# Redesigning a nanobody against an acylphosphatase-like protein

The target was an acylphosphatase-like domain-containing protein from Parabasalia.

Target sequence: MSATAYFTFHGHVQYAMFRQTIMRGAIKRGIEAGATNCTDDKNKVIATFRGDRAKIDDLVKTIGSGEVLNSWKAQVTSYEENKEGKAIEEHEVTNQNVDTIKWPGEVEIYIC

Starting nanobody, numbered sequentially: EVQLVESGGGLVQAGGSLRLSCVASGIDAYLDMMAWYRQPPGNERDWVATIAEDMTKYADSVKGRFTVSRDNAKNTLYLQMNSLEPEDTATYYCWDENPLIWGQGTLVTVSS

Backbone model:
């Protein structure tokens, strides 16, 4: 059964290829995702996931593990689930555009 | 309002050097990650170099020849370009991730 879930991630999550890292994790699990940098807080990203709830939970637990996520040292210090959020199509980065964005550097992603 | 203004472009012979500047004004932003991109005539805008806190990254085509740096006291991003080749001819753009903004560009022409 498909679910839609909204999260806020806190930590070293802007300027660290974090949104791309989330999208790669989502693609691998066959779930849809979108993520947007919060302009009012450089340590905050909002995200929306849609797909199998168990796969969403697995990805979020992995992202929020406290481990360094990629070669740009992205790292989540806390996260929470929200009651509402943006539709995936309203996010800056999504499964659909992640491969077309001219990212400002290459990234090695450490999570599966 | 934040604005990025590039300067320092011009005509230079192959093998020469040029230093580009990008002044950020209207700062209530962080300037934690800034980058240079370039758009050769008739081509897509491509990433050149990124500076993020204490990390620098370069596209393979410019590695060893270009150096990105910044002076935070002056809110200025620099691109030192050495050993220029005709293939470096492009409009060079300064970029900031958050706020997500581009400069207007400065033209660099490298003649043989």
């Amino acid at each position: 059964m498909s679910a839609t879930a909204y999260f806020t991630f806190h930590g070293h999550v802007q300027y660290a290829m974090f949104r791309q890292t989330i999208m790669r994790g989502a693609i691998k699990r066959g779930i849809e995702a979108g993520a947007t940098n919060c302009t009012d807080d450089k340590n905050k990203v909002i995200a929306t996931f849609r797909g199998d709830r168990a796969k969403i939970d697995d990805l979020v637990k992995t992202i929020g593990s406290g481990e360094v996520l990629n070669s740009w040292k992205a790292q989540v210090t806390s996260y929470e689930e929200n009651k509402e959020g943006k539709a995936i199509e309203e996010h800056e980065v999504t499964n659909q555009n992640v491969d077309t964005i001219k990212w400002p550097g290459e990234v090695e992603i450490y999570i599966c | 309002e934040v604005q990025l203004v590039e300067s320092g472009g011009g005509l230079v012979q192959a093998g020469g050097s040029l230093r580009l500047s990008c002044v950020a004004s209207g700062i209530d932003a962080y300037l934690d990650m800034m980058a240079w991109y370039r758009q050769p005539p008739g081509n897509e805008r491509d990433w050149v170099a990124t500076i993020a806190e204490d990390m620098t990254k370069y596209a393979d085509s410019v590695k060893g020849r270009f150096t990105v740096s910044r002076d935070n006291a002056k809110n200025t991003l620099y691109l030192q370009m050495n050993s220029l080749e005709p293939e470096d001819t492009a409009t060079y753009y300064c970029w900031d991730e958050n706020p997500l903004i581009w400069g207007q560009g400065t033209l660099v022409t490298v003649s043989s």

Every structure and effect described here was computed, with each outcome resting on a prediction of the interface rather than a measurement.

## 1. Y30→H, M55→I and P99→R

We began with Y30→H in CDR1, M55→I in CDR2 and P99→R in CDR3, and predicted affinity decreased. Y30 had rested against the target's K42 and M55 against its W72, while P99 had no stable partner. The candidate could not be placed reliably, so we could not single out a cause. The starting design remained the incumbent, our best so far.

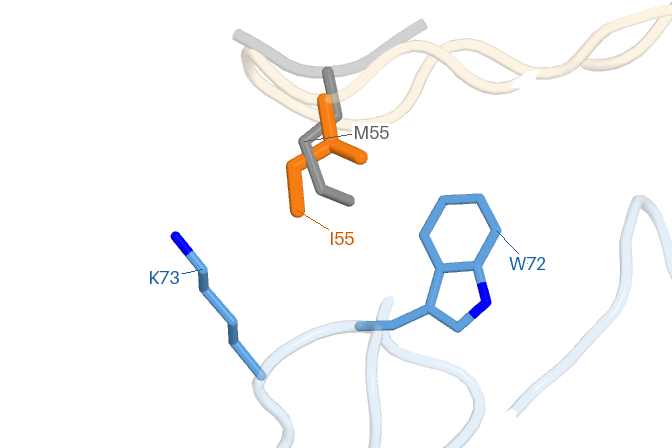
M55→I beside target W72 and K73, with the old side chain gray, the new one orange and target residues blue. Throughout, dashed lines are the polar contacts of just the one model drawn; the description keeps to bonds found in a majority of the models.

## 2. Y30→R, D32→N and A35→V

This candidate made three CDR1 changes, Y30→R, D32→N and A35→V, and was predicted to bind more tightly. Position 30 let go of target K42. Position 32 traded its salt bridge with K42 for a hydrogen bond to target Y15, still packing against that ring. Valine lay against target P104, which the smaller alanine had only grazed. The credit could not yet be divided, and all three changes entered the new incumbent.

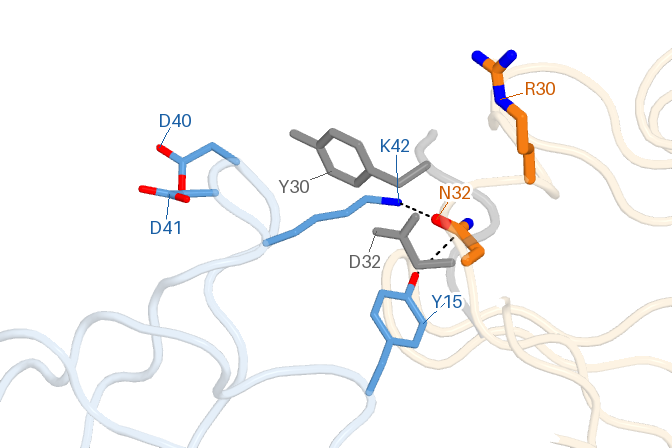
D32→N and Y30→R with target Y15, D40, D41 and K42.

## 3. N32→D

Next came the reversal N32→D alone, and predicted affinity fell sharply. Aspartate still packed against target Y15, but lost the hydrogen bond without recovering the salt bridge to K42. The binder's D46 also lost its salt bridge to target K102. The inference was that a neutral amide, able to donate as well as accept hydrogen bonds, suited this spot better than a carboxylate. We kept N32.

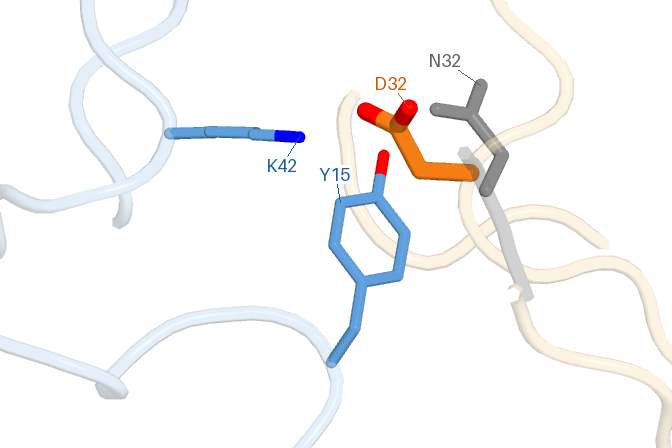
N32→D with target Y15 and K42.

## 4. E97→T

With E97→T in CDR3, the candidate was predicted to bind far more weakly. The glutamate had formed a salt bridge with target R19, hydrogen-bonded to N37 and the Y15 backbone, and packed against Y15. No dependable pose emerged for threonine, which is short and uncharged and probably could not serve those partners.

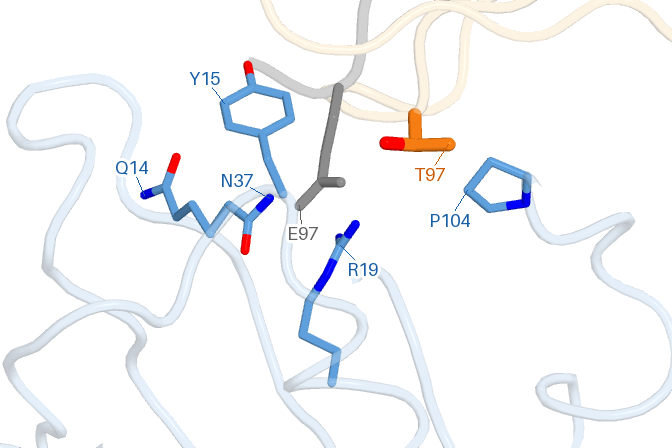
E97→T with target Q14, Y15, R19, N37 and P104.

## 5. N32→W, D54→S and E97→N

Combining N32→W, D54→S in CDR2 and E97→N brought a large decrease in predicted affinity. The binder's D54 had no lasting contact, but the other changes replaced the amide beside target Y15 and removed the charge facing R19. Either could have been costly, and the modelled complex was too uncertain to tell us more.

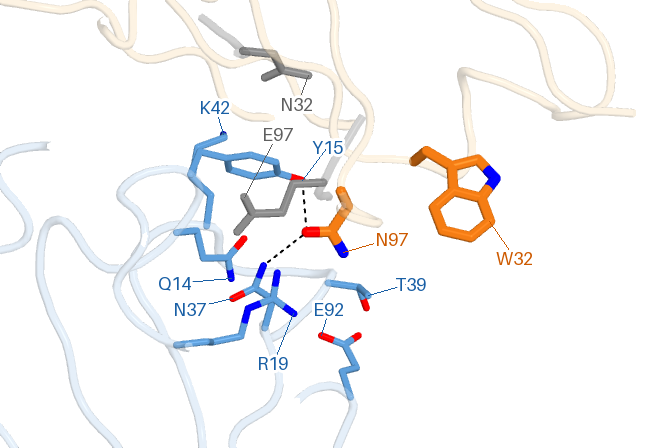
E97→N and N32→W with target residues including Y15, R19, N37 and K42.

## 6. T50→S and E97→D

Two conservative changes followed, T50→S in CDR2 and E97→D, and predicted affinity dropped steeply. T50 had hydrogen-bonded to the backbone of target P104. Serine keeps a hydroxyl and aspartate keeps the charge, yet the candidate found no convincing pose. Aspartate, one carbon shorter, may not have reached target R19 and N37, although the serine could also have contributed.

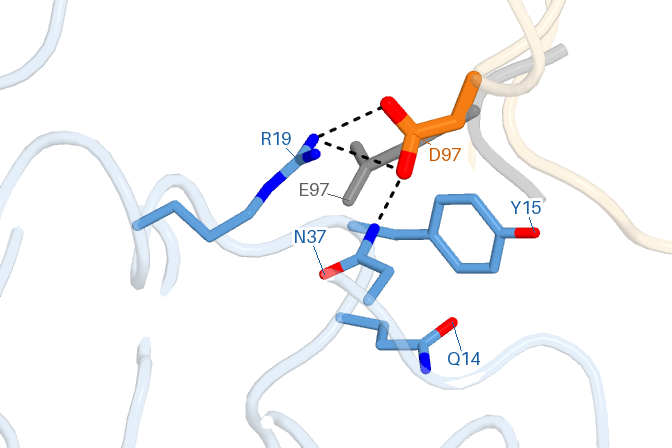
E97→D with target Q14, Y15, R19 and N37.

## 7. M55→L, W95→Y and E97→D

Here E97→D came with M55→L and, in CDR3, W95→Y. The candidate was predicted to bind much more weakly. M55 had lain against target W72, and W95 had just brushed P104; their replacements could not be located with confidence. A second loss involving aspartate suggested that length mattered at position 97, without isolating it.

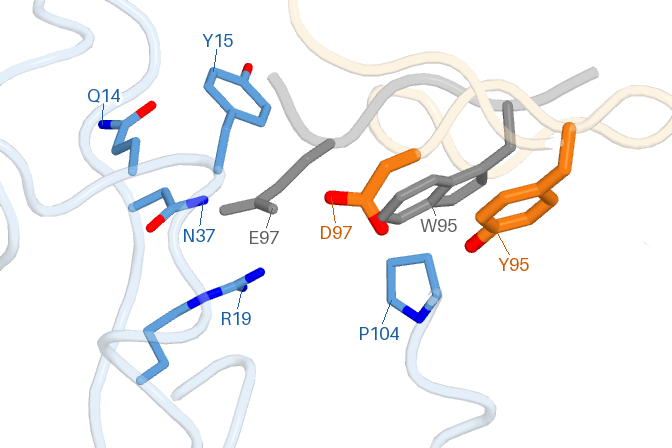
E97→D and W95→Y with target Q14, Y15, R19, N37 and P104.

## 8. N32→G, D96→G and L100→V

We then saw N32→G together with D96→G and L100→V in CDR3, and predicted affinity decreased greatly. The binder's N32 and D96 had both hydrogen-bonded to target Y15, while L100 had only skimmed E92. Glycines remove those polar side chains and can loosen loops, which might explain why no reliable arrangement was found.

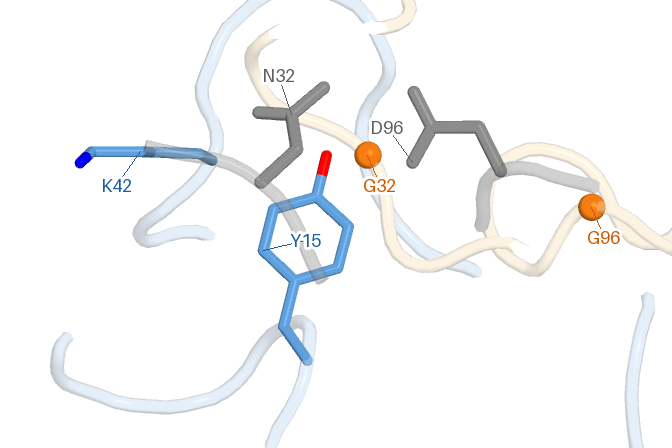
N32→G and D96→G with target Y15 and K42.

## 9. D54→W and N98→S

For D54→W paired with N98→S in CDR3, the prediction was much weaker binding. N98 had hydrogen-bonded to target Q14 and the C38 backbone, packed against Q14 and T39, and bonded through its own backbone to Y15 and K42. Serine may have disturbed that network, or tryptophan may have been awkward at the previously unengaged position 54. The uncertain pose left both possibilities open.

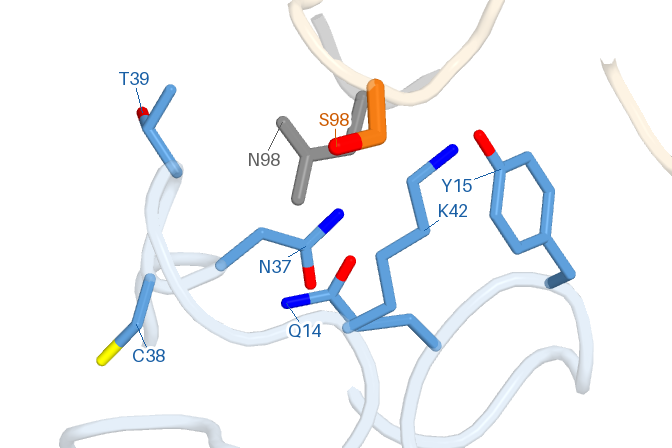
N98→S laid onto the earlier design's pose, with target Q14, Y15, N37, C38, T39 and K42.

## 10. M33→I and K57→S

M33→I in CDR1 and K57→S in CDR2 left predicted affinity essentially unchanged. Both original residues had packed against target W72, and M33 also against Y15 and P104. The binder shifted: I33 met Y15 and K42, while S57 had no regular partner. The binder's Y37 gained packing on target P104 as V35 lost it. Gains and losses apparently balanced, and the incumbent stayed.

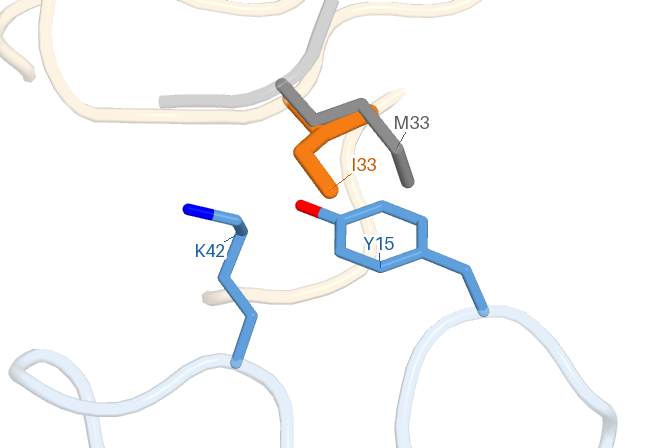
M33→I with target Y15 and K42, the old binder laid onto the new pose.

## 11. E97→K

The charge reversal E97→K was predicted to bind far more weakly. No trustworthy pose was obtained, but lysine would put a positive charge where glutamate had paired with target R19. Taken with threonine, asparagine and aspartate, this pointed to a need for both negative charge and reach.

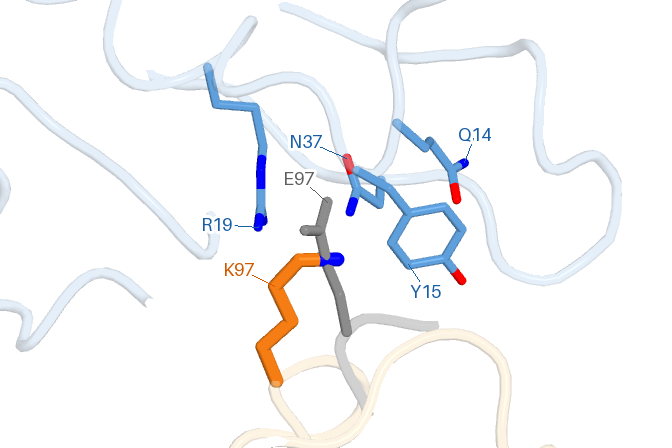
E97→K with target Q14, Y15, R19 and N37.

## 12. N32→S and T50→Y

When N32→S was joined by T50→Y, predicted affinity decreased markedly. S32 held target Y15 only through a backbone hydrogen bond. Y50 packed against target W72 and P104, but lacked threonine's hydrogen bond to the P104 backbone. The binder's W47 lost its bond to that backbone too, K57 left target W72, and D46 parted from K102. New contacts, including a salt bridge from binder E53 to target K42, evidently did not compensate.

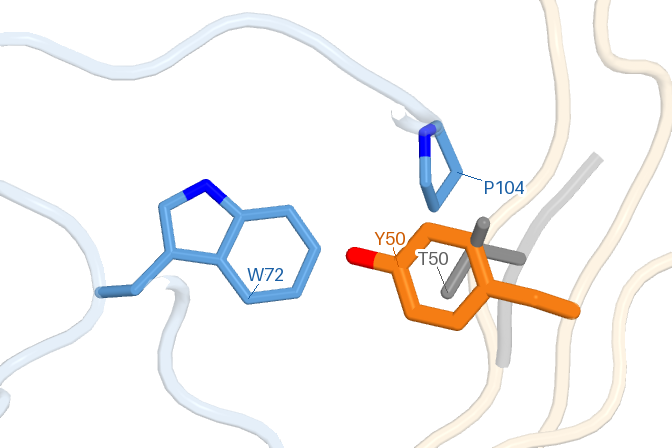
T50→Y with target W72 and P104.

## 13. R30→E and N98→G

This candidate carried R30→E and N98→G, and predicted affinity increased greatly. Neither residue at position 30 held the target consistently. Glycine gave up asparagine's network and made a backbone hydrogen bond to target R19, and the binder settled into a different pose. Its M33 left target P104 for A16 and M17, and its W47 gained packing against E106.

Perhaps glycine's small size and flexibility allowed the new fit, though the charge reversal at position 30 could have helped. Both changes passed into the new incumbent.

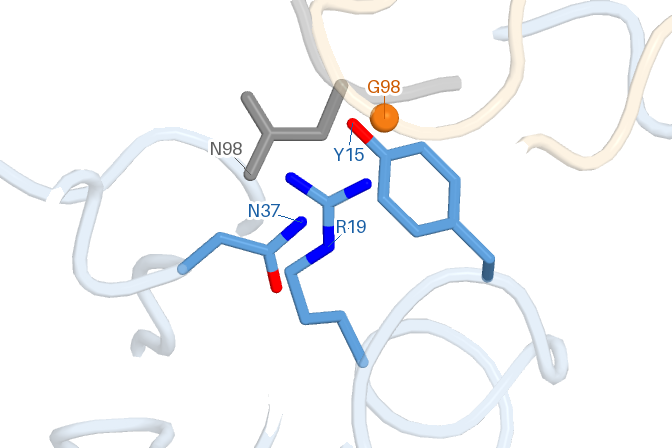
N98→G with target Y15, R19 and N37, the old binder laid onto the new pose.

## 14. L100→D

The single change L100→D produced a steep decline in predicted affinity. In the incumbent's new pose, leucine packed against target W103. Aspartate left the binding mode unresolved, plausibly because it replaced a hydrophobic contact with a charge that is costly to shield from water.

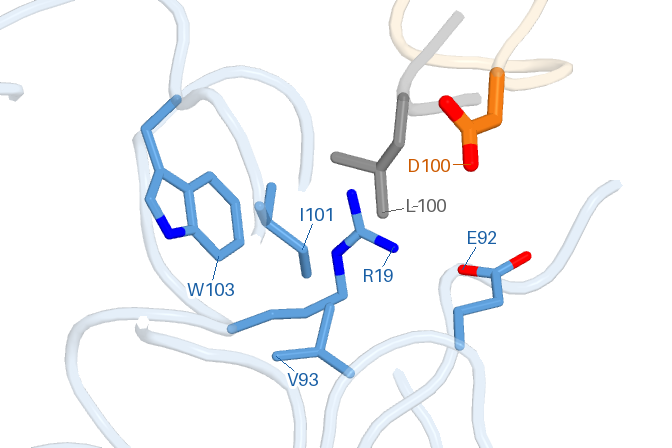
L100→D with target R19, E92, V93, I101 and W103.

## 15. I27→L and G98→R

With I27→L in CDR1 and G98→R, we had a candidate predicted to bind much more weakly. I27 had made no steady contact, whereas the G98 backbone had bonded to target R19. A bulky positive side chain near that arginine was the likelier problem, though there was no firm pose in which to check.

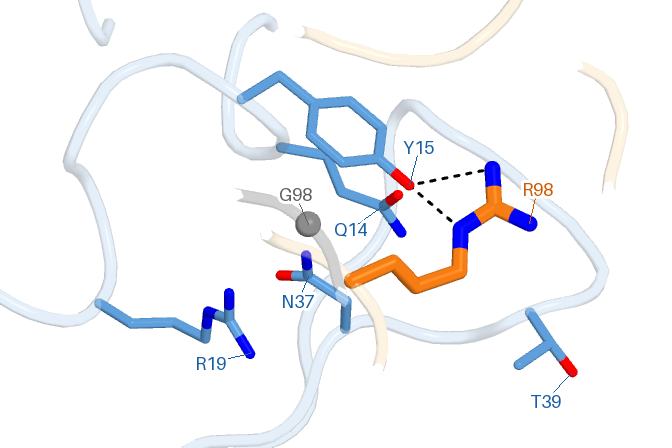
G98→R with target Q14, Y15, R19, N37 and T39.

## 16. N32→I and T50→E

Predicted affinity fell a long way with N32→I and T50→E. Isoleucine lacks the amide that had bonded to target Y15. Glutamate introduced a charge where T50, since the shift in pose, had packed against target W72. Both were plausible liabilities, and the poorly defined complex did not separate them.

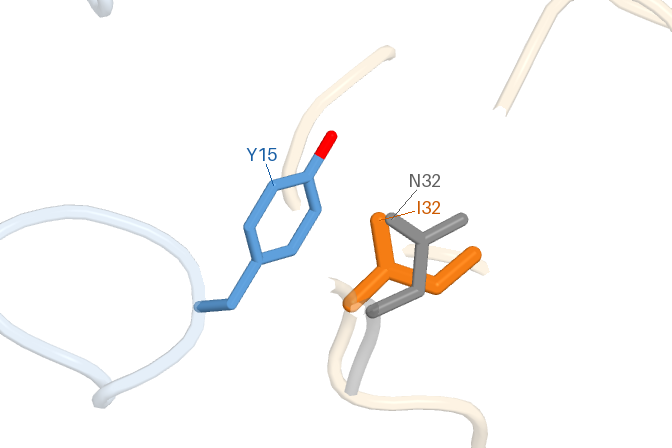
N32→I laid onto the earlier design's pose, with target Y15.

## 17. L31→Y

The candidate with L31→Y in CDR1 was predicted to bind more tightly. Leucine had packed against target K42, while tyrosine made only glancing contact with K42 and Y15, so the contacts did not explain the gain. An effect on the loop's shape was one possibility. This candidate became the incumbent.

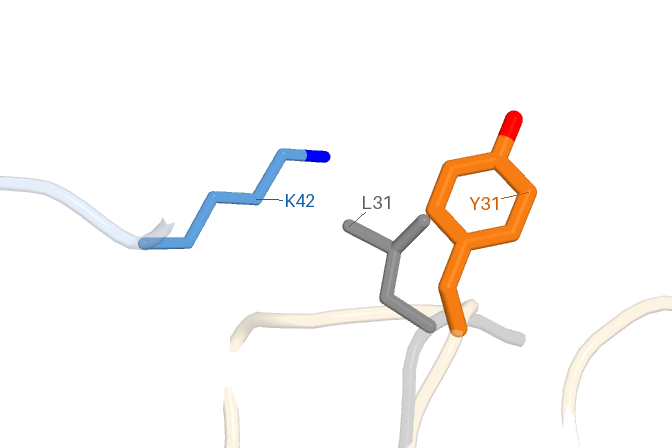
L31→Y with target K42.

## 18. A29→S and G98→R

Pairing A29→S in CDR1 with G98→R lowered predicted affinity substantially. The binder's A29 had no persistent contact, and once more the candidate could not be positioned with confidence. Arginine had now accompanied a large loss with two different partner changes, strengthening the suspicion that it disrupted the close approach of the binder's backbone to target R19.

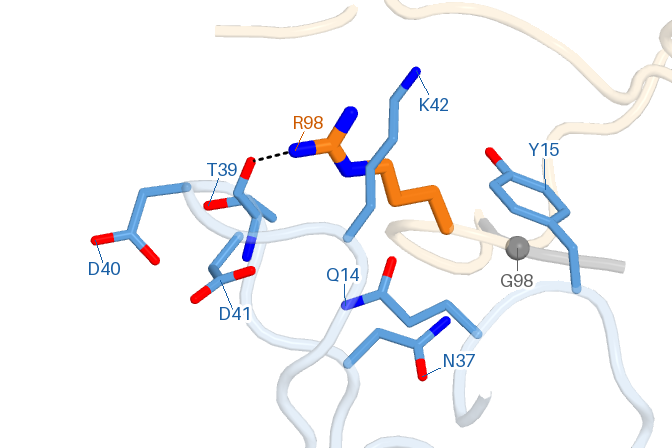
G98→R with target residues including Q14, Y15, N37 and K42.

## 19. T50→W

On its own, T50→W gave a candidate predicted to bind far more weakly. Tryptophan packed against target W72, as threonine had. But the binder's M33 moved from target A16 and M17 back to P104, and its R45 lost contact with K102. The large ring seemed to push the binder out of its better fit, despite a new salt bridge from binder E53 to target K42.

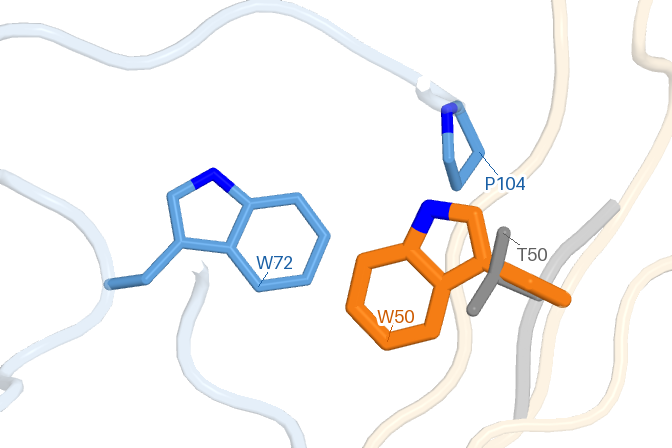
T50→W with target W72 and P104, the old binder laid onto the new pose.

## What the predictions favor for this target

The best design was candidate 17, carrying Y30→E, L31→Y, D32→N, A35→V and N98→G. It had a confidently modelled interface and was predicted to bind far more tightly than the starting nanobody.

Final sequence: EVQLVESGGGLVQAGGSLRLSCVASGIDAEYNMMVWYRQPPGNERDWVATIAEDMTKYADSVKGRFTVSRDNAKNTLYLQMNSLEPEDTATYYCWDEGPLIWGQGTLVTVSS

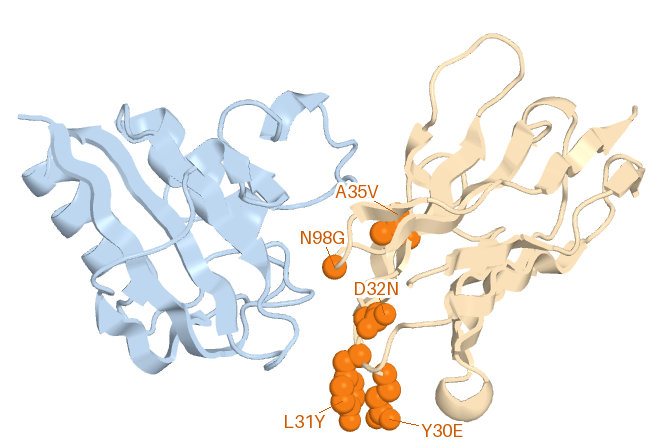
The final complex, with the target pale blue, the binder pale orange and side chains that differ from the start as orange spheres.

Around target Y15 to R19, the predictions favored a neutral amide at binder position 32 and a long, negative side chain at 97. N32 hydrogen-bonded to Y15, while E97 paired with R19 and bonded to the Y15 and M17 backbones. Glycine at 98 let the binder's backbone meet R19, though its benefit was never separated from that of E30. Y31 helped for reasons the contacts did not reveal.

Target W72 was covered by the binder's M33, T50, A52, M55 and K57, with compact threonine preferred at 50. Along the target's I101 to E106 stretch, binder V35, W47, W95 and L100 supplied hydrophobic packing. Framework residues added polar contacts, with Y37 bonding to the target backbone and E44 and K63 pairing with target K102 and E106, respectively. Most of these supporting positions were never tested alone.

The clearest things to avoid, judging by single changes, were aspartate at 32 or 100, threonine or lysine at 97, and tryptophan at 50. Aspartate at 97 and arginine at 98 also looked unfavorable, but were seen only in combinations.